# Side-chain requirements of a minibinder against an HxlR-family regulator

The target was a bacterial transcriptional regulator of the HxlR family: MRPKRLDSKSGCAVEVTLSVIGGLWKPVILFHLLHEKKRFMELTRLMPNTTQRMLTLQLRELEADGIVMRHVYPQVPPKVEYELTPFGETLAPVLISLREWGESYRMRREKGVGEEKKKAEPKTVRKRRRRTDAAEQAV

The starting design was a 65-residue minibinder: SENEGIEFKSLSALIIFLRWALEKRARYRRAGRKDESAKRIDRLVKYLIKRVKIKIKEEAKEAAQ

Predicted structure:
Amino acid sequence: MRPKRLDSKSGCAVEVTLSVIGGLWKPVILFHLLHEKKRFMELTRLMPNTTQRMLTLQLRELEADGIVMRHVYPQVPPKVEYELTPFGETLAPVLISLREWGESYRMRREKGVGEEKKKAEPKTVRKRRRRTDAAEQAV
Amino acid sequence: SENEGIEFKSLSALIIFLRWALEKRARYRRAGRKDESAKRIDRLVKYLIKRVKIKIKEEAKEAAQ
Repeated sequence: MRPKRLDSKSGCAVEVTLSVIGGLWKPVILFHLLHEKKRFMELTRLMPNTTQRMLTLQLRELEADGIVMRHVYPQVPPKVEYELTPFGETLAPVLISLREWGESYRMRREKGVGEEKKKAEPKTVRKRRRRTDAAEQAV
Repeated sequence: SENEGIEFKSLSALIIFLRWALEKRARYRRAGRKDESAKRIDRLVKYLIKRVKIKIKEEAKEAAQ
């Protein structure tokens, strides 16, 4: 159920934020749009863990909330792109902070697992062979 | 105006937003973009610089009280 009601006067303003961008899909979609507009199929490739149906629903809701705008170009084949509205761009500090906190949390958990008595030698799992740090900025 | 939206209460949020806007402006300039999107980011950077300066003064005044 999508929380769209904003009638809690005693609630934390975080509830208001979550009513607009809550869930696992909306913040990730918006983070991908921070740097440039993207085509629908590009978003599907960046987010392989969701379905096209779910992605469409999320984008429609973000458009209805004034966060994202959709561009349809009448060419062959038709091109559909999404980008943040100027208002949606004000979410940038929120989205960047979410990413930074998530990175810190992941590092904290990896440290806890690595301190188990299993030795620190199983270390190759986070190799730099593909430089995922840059890709994670795009997530 | 187009830059009106959420008023940021925190200097740290304003600085994060300004950093992002500066990076986006730099990306557009490297790409040679001169369109309305590029002009809008230039205006946003100017706006955010003003907001950061105002917020710095406000926090300095509050700390002195």

The site comprised target helix residues L34, P86, F87, E89, T90, A92, P93, I96 and S97, and loop residues H35 and E36. From the binder's first helix, I16, F17 and W20 covered the largely nonpolar surface around target A92, P93 and I96, while R27 rested against target H35. Binder K24 and, from the second helix, R40 formed salt bridges with target E89. Binder loop residues I6 and F8 lay against target F87 and T90, respectively.

All structures and binding effects described here, however plausible, were computed rather than measured. Each variant was built on the running best and compared with it.

## The first helix

Variant W20V showed a predicted loss in affinity. The tryptophan had contacted target L34, E89, A92 and I96 and hydrogen-bonded to the L34 backbone. Valine has neither the reach nor the donor of an indole ring, which may explain why the variant could not be placed reliably.

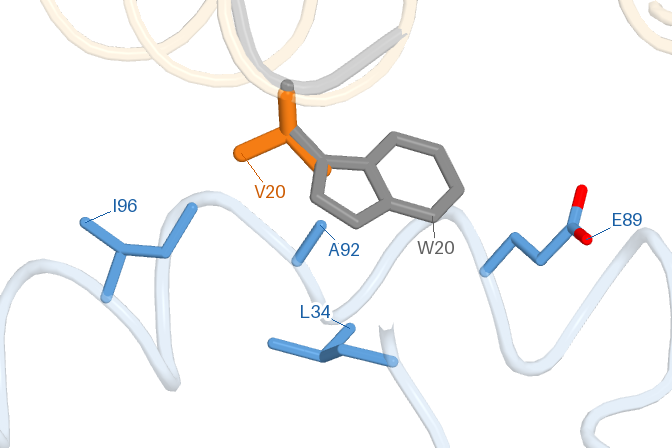
W20V laid onto the earlier pose, with the old side chain gray, the new one orange, and target L34, E89, A92 and I96 blue. These views use one predicted model apiece and draw its polar contacts as dashes; the discussion ignores those that don't recur across predictions.

With A13Q in place, the binder was predicted to bind more tightly, and this became the running best. Alanine and glutamine alike only grazed target P93, so the contacts did not explain the gain.

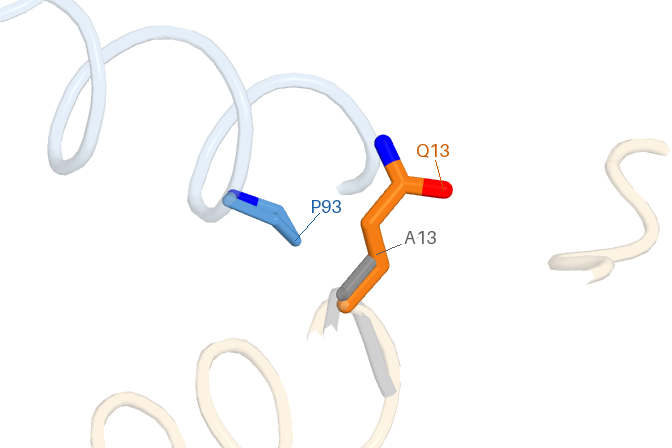
A13Q beside target P93.

Scoring K24Y suggested far poorer binding. The lysine had paired with target E89, whereas the tyrosine variant had no dependable pose. Lost charge, added bulk or both may have been responsible.

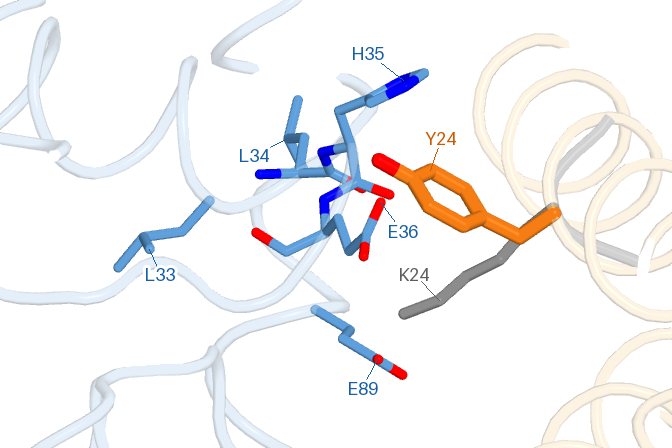
K24Y laid onto the earlier pose, near target L33, L34, H35, E36 and E89.

Variant R27K gave a large computed loss in affinity. In the running best, the arginine lay against target H35 and hydrogen-bonded to its backbone and side chain. Lysine preserved the charge but yielded no reliable complex, suggesting that arginine's longer reach or flat guanidinium group mattered.

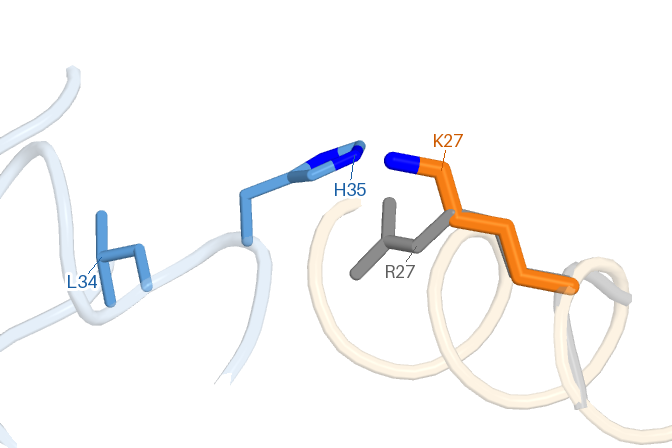
R27K laid onto the earlier pose, near target L34 and H35.

Once F17L was introduced, the binder was expected to bind more loosely. The ring had spanned target E89, T90, A92 and P93, while leucine reached only P93, probably covering too little of the surface. The binder's loop contacts also shifted: K9 engaged target T90, while I6 left target F87 and F8 left T90.

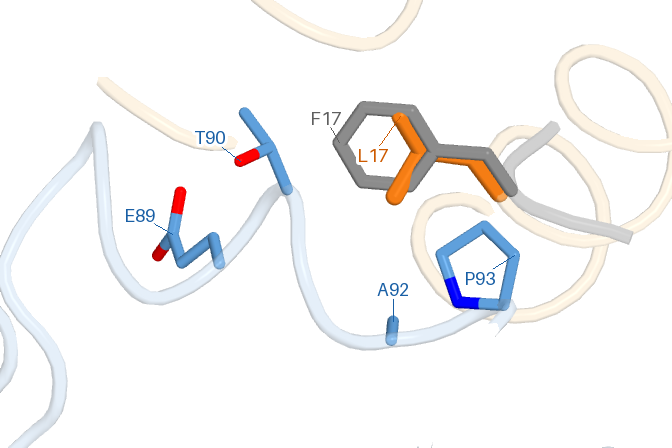
F17L against target E89, T90, A92 and P93.

Modelling I16R suggested much poorer binding. Isoleucine had sat against target P93 and I96, and no credible pose emerged with arginine. A long, charged side chain presumably suited this nonpolar patch badly.

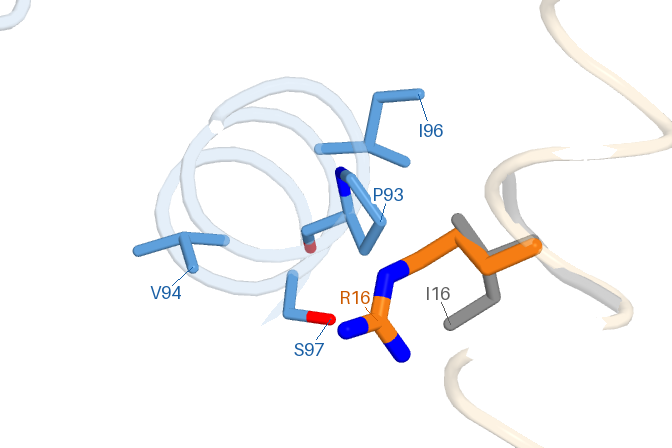
I16R laid onto the earlier pose, near target P93, V94, I96 and S97.

## The loop, the second helix and the rim

Variant K9F/I41Y brought a predicted gain in affinity and became the running best. Neither original residue had made steady contact. Now F9 in the loop lay against target T90, and Y41 in the second helix rested on target E89 and hydrogen-bonded to it. Binder K24 exchanged its E89 salt bridge for a hydrogen bond to the target H35 backbone, while binder I6 and F8 left target F87 and T90. This variant alone could not apportion credit between the edits.

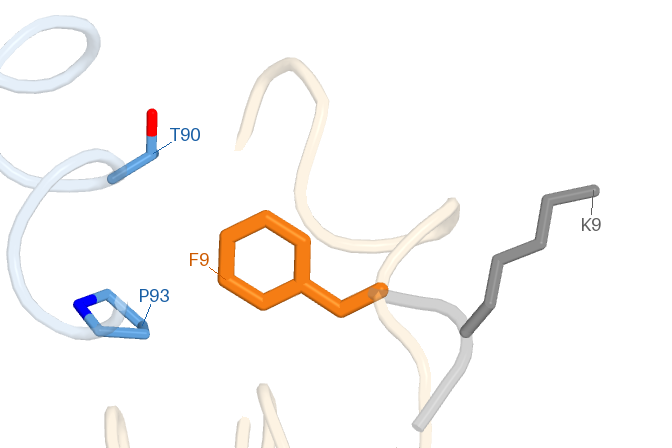
K9F beside target T90 and P93.

With R19T, the binder was predicted to bind far more loosely. This first-helix arginine had only brushed target E100, yet the variant could not be positioned with confidence. The contacts offered little explanation, although longer-range attraction or threonine's low helix propensity may have contributed.

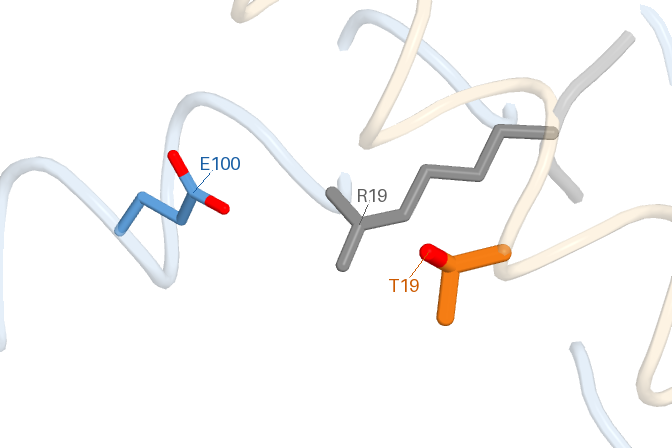
R19T near target E100.

Scoring R40M pointed to much poorer binding. The arginine had leaned on target P86 and formed a salt bridge with E89. Methionine offers a long chain without charge, and the absence of a reliable pose suggested that the ion pair was important.

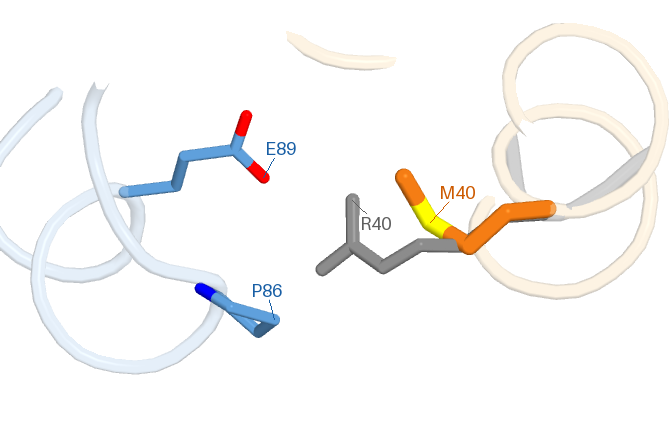
R40M laid onto the earlier pose, near target P86 and E89.

Variant N3F produced a computed gain in affinity and was carried forward. Neither residue at this loop position touched the target steadily. Binder R27 gained a hydrogen bond to target H35, but any link to the edit was indirect and unexplained.

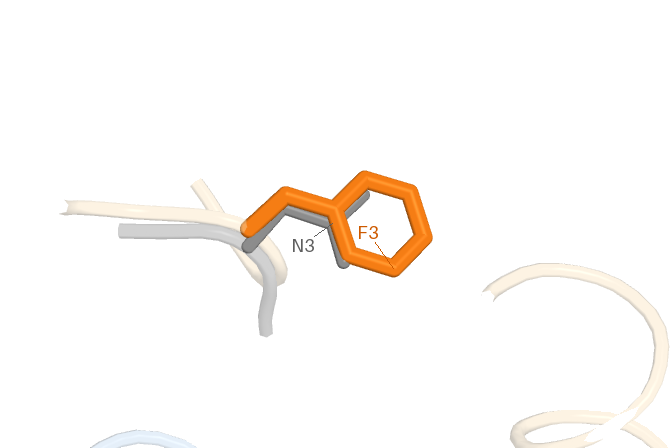
N3F, with no target residue close enough to be drawn.

## The faces against target P93 and H35

Once I16V/R27I was introduced, the modelled binder held the target more loosely. V16 still met target P93 and I96, but I27 lost the arginine's hydrogen bonds and packing with target H35, which binder K24 now lay against. The contacts implicated position 27, although neither edit was tested alone.

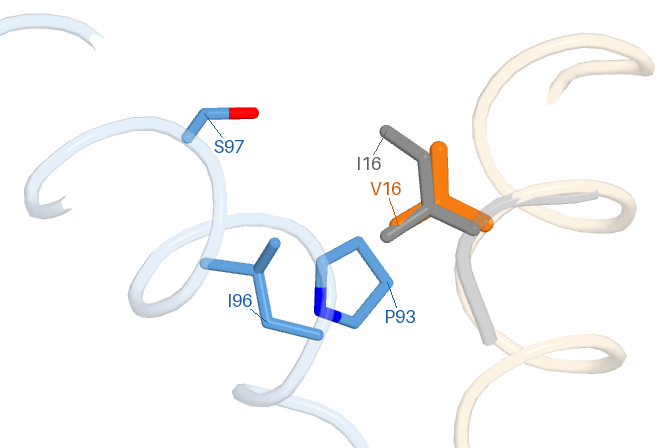
I16V beside target P93, I96 and S97.

Scoring I16M/R27K suggested poorer binding. M16 kept target P93 but lost I96, and binder F9 and Q13 lost contact with P93. K27 retained hydrogen bonds to target H35 and added a salt bridge with E36, but no longer lay against the histidine. Together with the earlier R27K result, this hinted that polar contacts alone could not replace arginine.

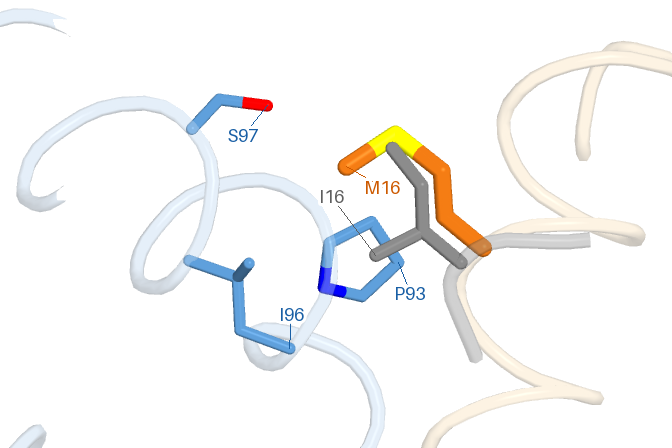
I16M beside target P93, I96 and S97.

Variant E4Y/K24G showed a large predicted loss in affinity. In the loop, E4 had skimmed target F87 and T90, and Y4 settled against F87. The G24 backbone and binder W20 both hydrogen-bonded to target H35. However, binder R27 lost its bond to the H35 backbone, and Q13 and R40 parted from target P93 and P86, respectively. Glycine may have destabilised the first helix, but its effect was not isolated.

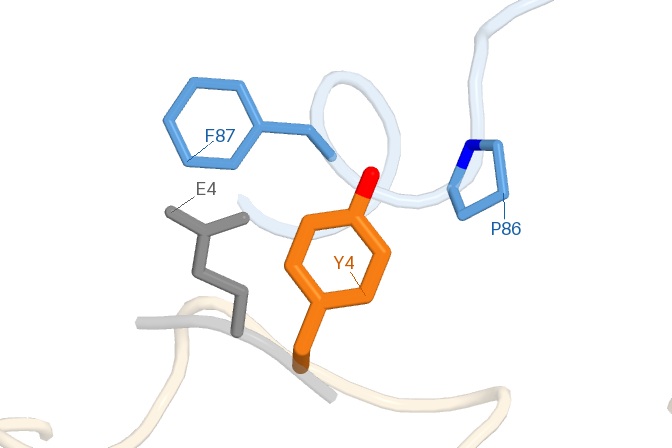
E4Y near target P86 and F87.

## Around target E89

With F17R/Y41K, the binder was expected to bind much more loosely. F17 had covered target E89, T90, A92 and P93, and Y41 had hydrogen-bonded to E89. No trustworthy pose remained, suggesting that extra positive charge near the glutamate could not compensate for removing the aromatic rings.

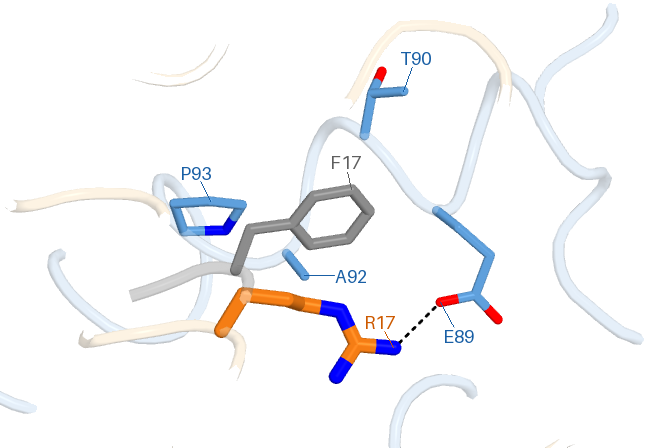
F17R near target E89, T90, A92 and P93.

Modelling F17Y suggested essentially unchanged binding, and the running best kept phenylalanine. Tyrosine covered the same target residues, consistent with a need for an aromatic ring here. At target H35, binder W20 and K24 gained packing while R27 lost its hydrogen bonds, and binder Q13 left target P93.

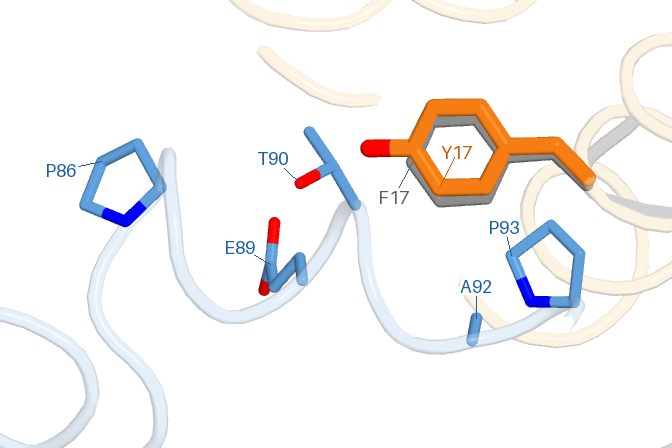
F17Y with target P86, E89, T90, A92 and P93.

Variant Y41I gave a computed loss in affinity. Restoring isoleucine removed this position's hydrogen bond and packing with target E89. Binder K24 returned from target H35 to E89, and R27 lost its hydrogen bonds to H35. Because F9 remained, this reversion showed that Y41 contributed in its own right.

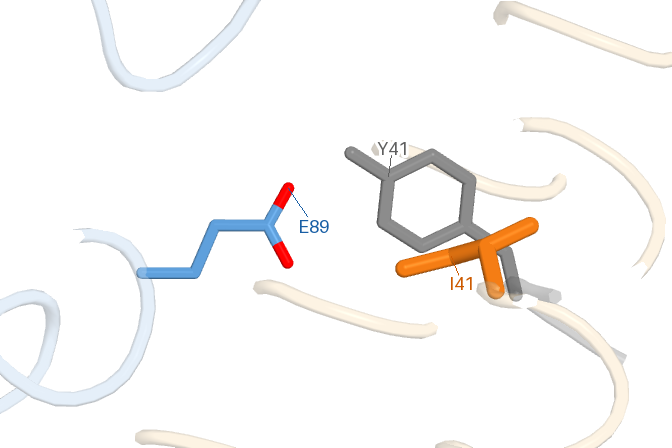
Y41I beside target E89.

## The flanks at target F87 and I96

Once G5D was introduced, the binder was predicted to bind more tightly, and the edit was kept. The loop glycine had made no steady contact, whereas aspartate lay against target F87. That contact, or reduced loop flexibility, may have helped, since no salt bridge appeared.

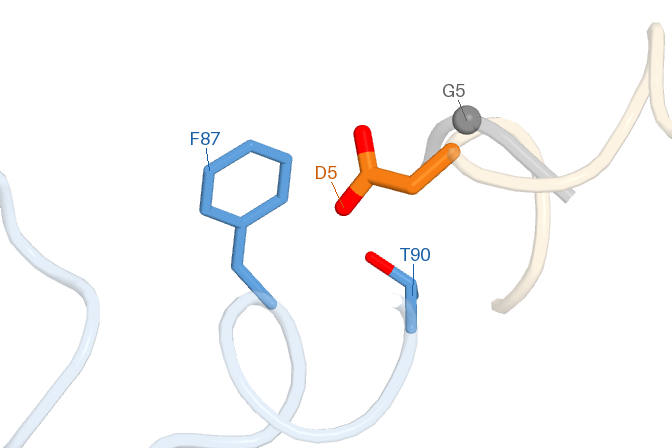
G5D near target F87 and T90.

Scoring I16W suggested far poorer binding. Isoleucine had fitted against target P93 and I96, but the tryptophan variant could not be placed convincingly. As with arginine, the side chain was probably too large for the space.

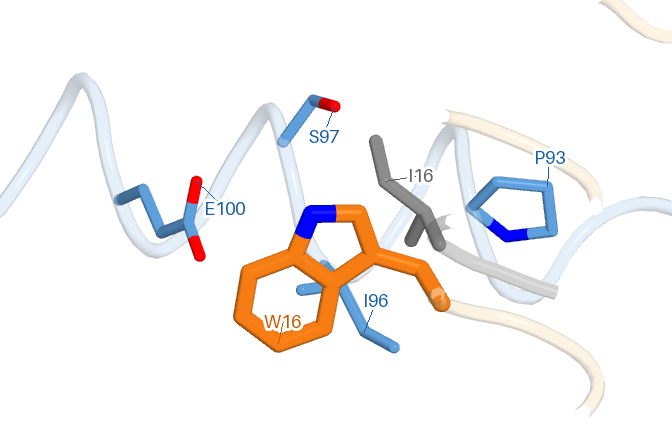
I16W laid onto the earlier pose, near target P93, I96, S97 and E100.

## The interface as a whole

The best design, N3F/G5D/K9F/A13Q/I41Y, had a confidently modelled interface and was predicted to bind far better than the start: SEFEDIEFFSLSQLIIFLRWALEKRARYRRAGRKDESAKRYDRLVKYLIKRVKIKIKEEAKEAAQ

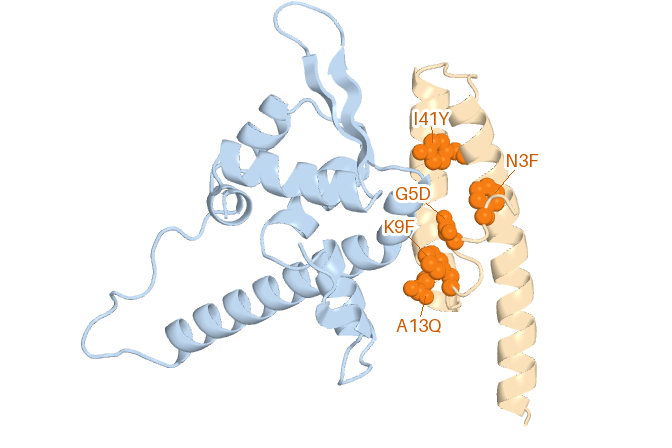
The final complex, with the target pale blue, the binder pale orange and side chains that differ from the start as orange spheres.

The predictions favored a nonpolar core on the binder's first helix: a compact isoleucine at 16 against target P93 and I96, phenylalanine or tyrosine at 17, and tryptophan at 20 reaching the target L34 backbone. Around it, they favored binder R40 and Y41 to engage target E89, and K24 and R27 to engage target H35. In the loop, D5 met target F87 and F9 met T90, although F9 was never tested alone. Binder F3, Q13 and R19 were also preferred, for reasons the contacts left unclear.

The predictions disfavored bulky or charged residues at 16, smaller aliphatic residues at 17 or 20, and replacing the rings at 17 and 41 together with positive charges. They also argued against giving up the basic residues at 19, 24, 27 and 40, even for a change as conservative as R27K.